Student: The target is HsaB, the reductase subunit of a bacterial flavin-dependent monooxygenase.

Target sequence: MTVVTTVTDAGEPVGLTANSFSSVSLEPPLVLFCLDRSSHNLDAFRASGRFAVNVLGDEQRDLSVRFSTTIGDRWDGVAWERWETGAPVLDGCLATLDCETEAVHDGGDHVILVGRVKRLASTADGKPLLYFRGNYATVED

Starting nanobody, numbered sequentially along its chain: QLQLVESGGGLVQAGGSMRLSCAASRNFDNFEMGWHRQAPGKQRELVAKIFEEFTDYADSVKGRFTISRDNTKNTVYLQMNSLKVEDTAVYYCAARDVFEGKEYWGQGTQVTVSS

Tutor: The structures and binding effects are all computational predictions, with no experimental measurements behind them.

Student: The first step is Phe51Thr in the binder's CDR2, where the phenylalanine rests against the target's Val65 and Thr69. What happens?

Tutor: It comes out behind in the prediction, so the starting design remains the parent sequence. The variant cannot be placed reliably on the target. Threonine is probably too small to cover the surface the ring occupied.

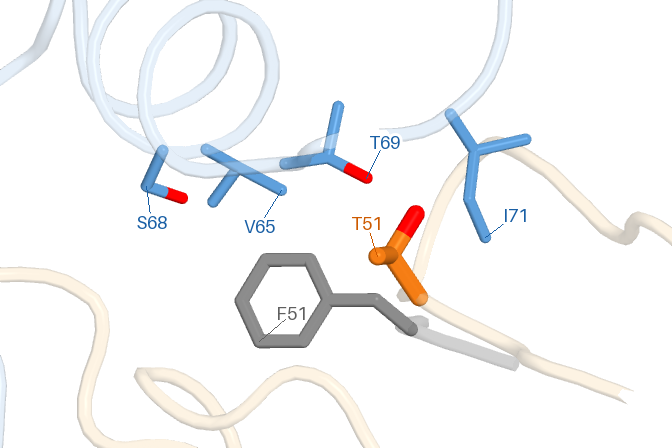
Phe51Thr, with the old side chain in gray, the new one in orange, and target Val65, Ser68, Thr69 and Ile71 in blue. Here and below, any dashes link polar atoms that lie close in one sampled model; some don't hold up in repeat predictions, and the text doesn't count them.

Student: What about Arg96Asn in CDR3? The arginine hydrogen-bonds to the backbone of target Ser68.

Tutor: That replacement is predicted to be harmful, and Arg96 stays. No dependable binding arrangement emerges, perhaps because the shorter asparagine cannot span the gap to the target.

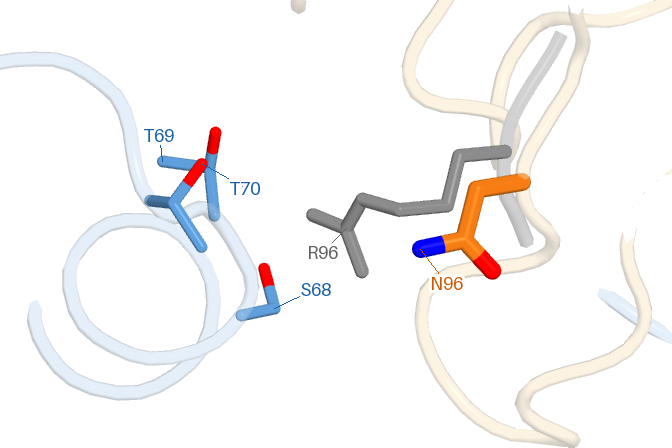
Arg96Asn beside target Ser68, Thr69 and Thr70.

Student: Asp56 in CDR2 only grazes target Ile71. How does Asp56Tyr fare?

Tutor: It is predicted to bind better and becomes the parent sequence. Tyr56 lies against Ile71, and an aromatic ring likely suits that hydrophobic loop residue better than a short, charged side chain does.

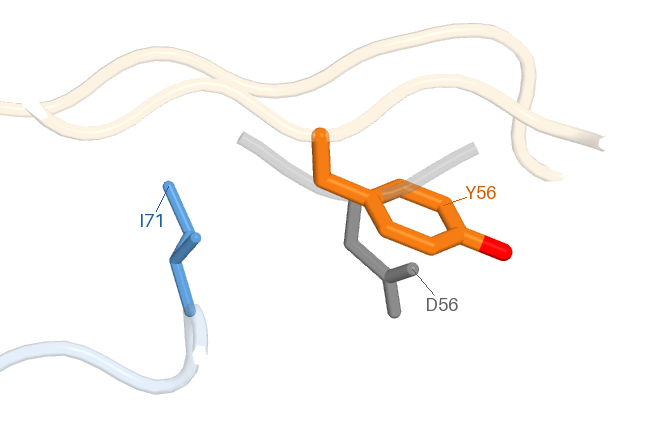
Asp56Tyr beside target Ile71.

Student: And Glu100Ser in CDR3, where the glutamate has only marginal contact with target Asp36?

Tutor: It is computed to be neutral, so the parent sequence keeps Glu100. Serine also just brushes Asp36, suggesting that any repulsion between the two acids costs little.

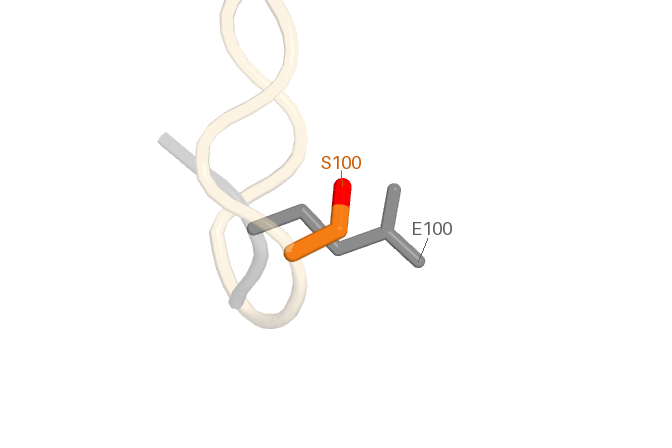
Glu100Ser, with no target residue near enough to be drawn.

Student: Phe51Tyr returns to the ring that sits on target Val65 and Thr69. What does it do?

Tutor: It comes out ahead in the prediction and is carried forward. Tyr51 keeps both contacts and adds target Ser68. Elsewhere, binder Asp29 meets target Gly134, binder Glu53 forms a salt bridge with target Arg61, and binder Phe99 reaches target Asn19. Unlike threonine, tyrosine preserves the ring, and its extra reach may help the whole binder settle.

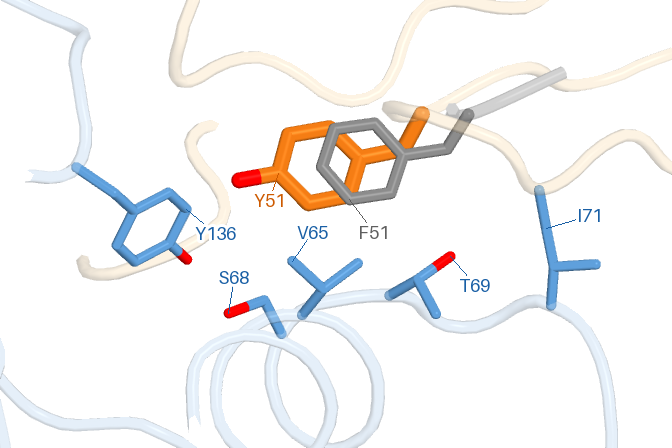
Phe51Tyr among target Val65, Ser68, Thr69, Ile71 and Tyr136.

Student: Next is Tyr56Asp, restoring the original residue where tyrosine now leans on target Ile71.

Tutor: This is computed to be strongly unfavorable, and Tyr56 stays. Aspartate hardly reaches Ile71. The binder also loses Glu53's salt bridge to target Arg61, Arg96's contact with target Thr70 and Glu100's with target His110. The ring at 56 therefore seems to steady the interface well beyond its own neighbor.

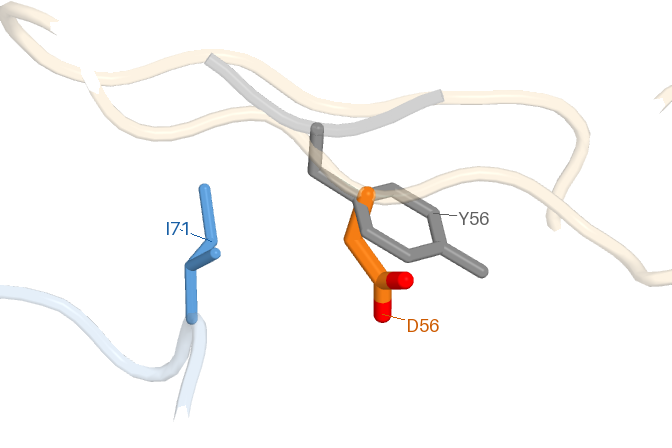
Tyr56Asp next to target Ile71.

Student: Phe54 in CDR2 touches target Val65, Thr69 and Ile71. What comes of Phe54Tyr?

Tutor: The replacement is predicted to be helpful and joins the parent sequence. Tyr54 touches the same residues, while binder Glu100 loses its packing against target His110. These contacts do not explain the gain.

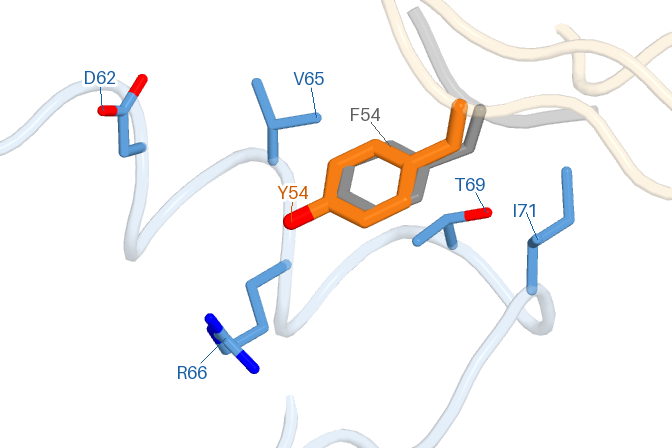
Phe54Tyr with target Asp62, Val65, Arg66, Thr69 and Ile71.

Student: In CDR1, Asp29 lies against target Gly134. How about Asp29Asn?

Tutor: It is computed to be favorable and is kept. Asn29 still rests on Gly134, and now hydrogen-bonds to that residue's backbone and to target Asn135. An amide can donate hydrogen bonds whereas a carboxylate only accepts them, which plausibly makes asparagine the better match for this loop.

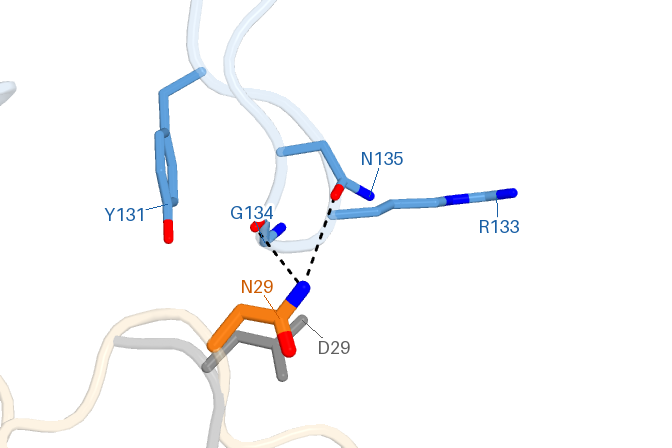
Asp29Asn near target Tyr131, Arg133, Gly134 and Asn135.

Student: Glu32, also in CDR1, hydrogen-bonds to target Thr69 and to both the side chain and backbone of Thr70, which it also presses against. What does Glu32Ile give?

Tutor: The variant is predicted to bind far worse and is dropped. Its position on the target is too uncertain to describe contacts. Isoleucine's side chain cannot form hydrogen bonds, so the loss of that network is the likely cause.

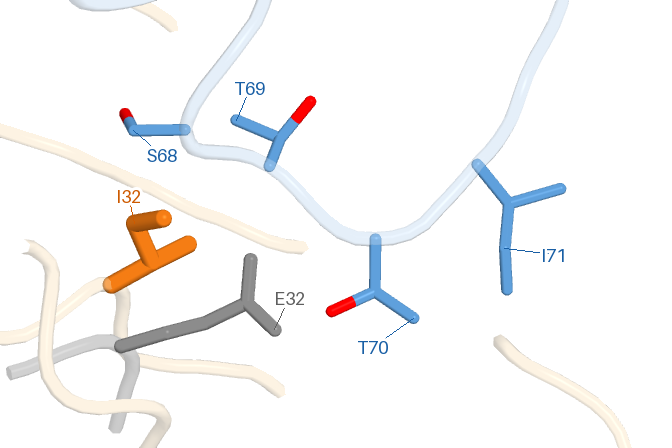
Glu32Ile with target Ser68, Thr69, Thr70 and Ile71.

Student: And Glu32Thr, replacing the same glutamate bonded to target Thr69 and Thr70?

Tutor: That comes out far behind in the prediction, again with no trustworthy placement. A hydroxyl is apparently not enough: threonine is shorter and lacks the charged carboxylate, which can accept several hydrogen bonds at once.

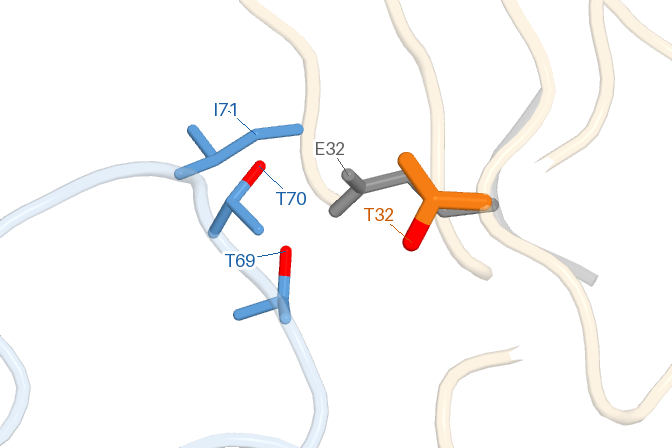
Glu32Thr laid onto the parent sequence's pose, with target Thr69, Thr70 and Ile71.

Student: Binder Arg96 now touches target Thr70 as well as bonding to the Ser68 backbone. What about Arg96Tyr?

Tutor: It is predicted to be harmless but no improvement, so arginine remains. Tyr96 gives up the hydrogen bond and keeps the Thr70 contact, while binder Glu32 gains contact with target Ile71. Together with the earlier asparagine result, this suggests that bulk or reach matters more here than that bond or the charge.

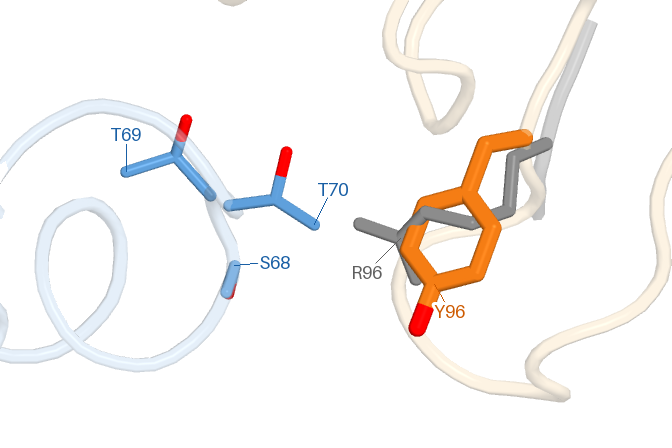
Arg96Tyr beside target Ser68, Thr69 and Thr70.

Student: How does Glu32Met do, at the glutamate that engages target Thr69 and Thr70?

Tutor: It is predicted to be very harmful, and Glu32 stays. No convincing complex is found. Methionine has roughly glutamate's length, so reach alone seems insufficient. All three replacements point to a need for the carboxylate.

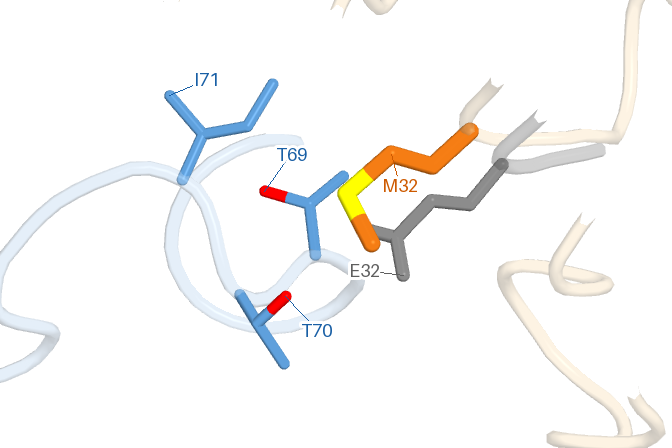
Glu32Met near target Thr69, Thr70 and Ile71.

Student: Tyr54Gln changes the ring lying across target Val65, Thr69 and Ile71. What follows?

Tutor: The variant is predicted to bind worse, so Tyr54 is retained. Gln54 holds on to Ile71 alone. Binder Glu53 is no longer close to the like-charged target Asp62, but any relief there seems outweighed by losing the broad aromatic surface.

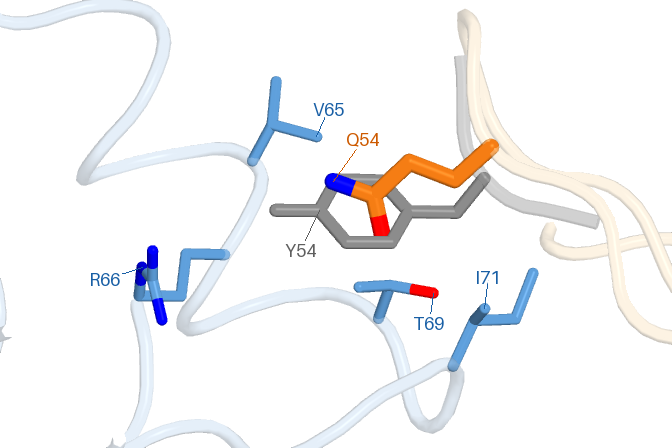
Tyr54Gln with target Val65, Arg66, Thr69 and Ile71.

Student: In the current parent sequence, Glu100 hydrogen-bonds to target His110 and sits near the negative charge of target Asp36. What does Glu100Asp do?

Tutor: It comes out about level in the prediction and is not adopted. Asp100 remains near Asp36 but loses the His110 bond, and binder Phe99 loses contact with target Thr17. As with serine, the result suggests that position 100 contributes little.

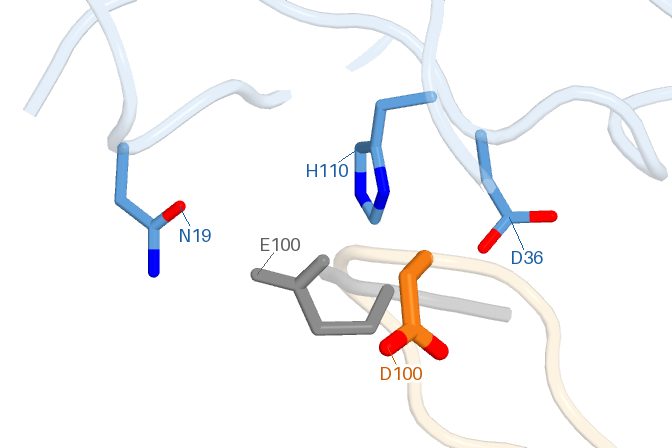
Glu100Asp near target Asn19, Asp36 and His110.

Student: Lys49 in CDR2 hydrogen-bonds to target Thr70 and lies along Ile71. What about Lys49Val?

Tutor: This is computed to be unfavorable, and Lys49 stays. Valine keeps the Ile71 contact but cannot bond to Thr70. Binder Asn29 also loses its hydrogen bonds to target Gly134 and Asn135, and binder Asn30 bonds to target Tyr131 through its side chain instead of its backbone. New contacts from binder Glu32 to target Thr69 and binder Glu52 to target Tyr136 apparently fail to make up for the lost bonds.

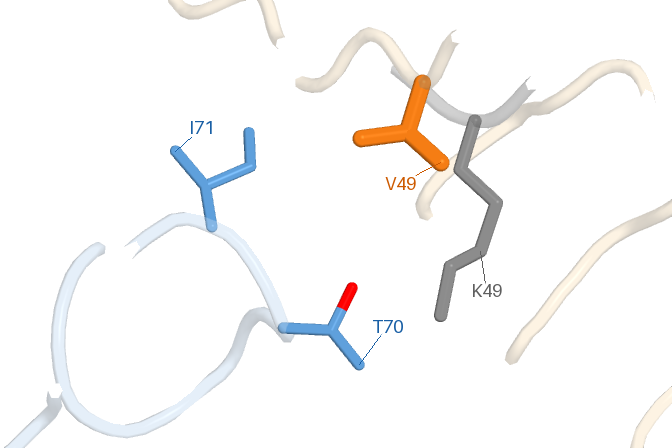
Lys49Val beside target Thr70 and Ile71.

Student: Which design is best overall?

Tutor: The one carrying Asp29Asn/Phe51Tyr/Phe54Tyr/Asp56Tyr. It is predicted to bind far better than the starting nanobody, and its interface is modelled with confidence.

Its sequence: QLQLVESGGGLVQAGGSMRLSCAASRNFNNFEMGWHRQAPGKQRELVAKIYEEYTYYADSVKGRFTISRDNTKNTVYLQMNSLKVEDTAVYYCAARDVFEGKEYWGQGTQVTVSS

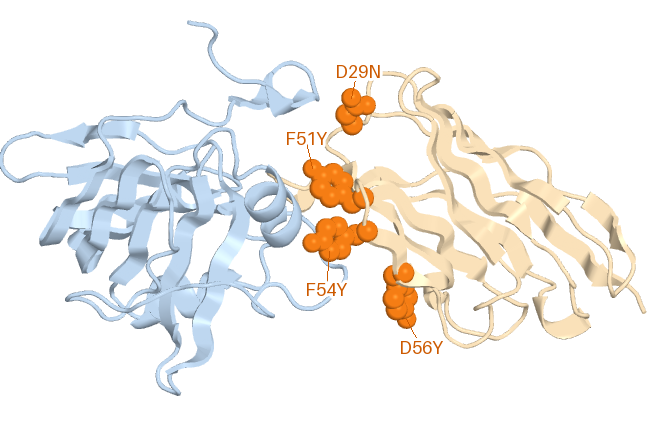
The whole final complex, with the target in pale blue, the binder in pale orange and the side chains that differ from the start as orange spheres.

Student: So what does this target want from a binder?

Tutor: The predictions favor aromatic rings over the target's stretch from Val65 to Ile71, where a helix gives way to a loop. Tyrosine does best among the residues tried at binder positions 51, 54 and 56. They also favor polar partners for the threonines in that stretch: above all binder Glu32 for Thr69 and Thr70, and also Lys49 for Thr70. Against the target's Gly134 and Asn135, an amide at binder position 29 is preferred to an acid.

Binder position 96 appears to need a large side chain, either arginine or tyrosine, while position 100 tolerates serine and aspartate. The modelled interface also includes salt bridges from binder Glu52 and Glu53 to target Arg61, and binder Phe99 against target Met1, Thr17, Asn19 and Tyr131, though no step tests those positions.

The predictions argue against swapping the CDR2 rings for smaller polar residues, shortening Lys49 to valine or Arg96 to asparagine, and especially giving up the carboxylate at position 32.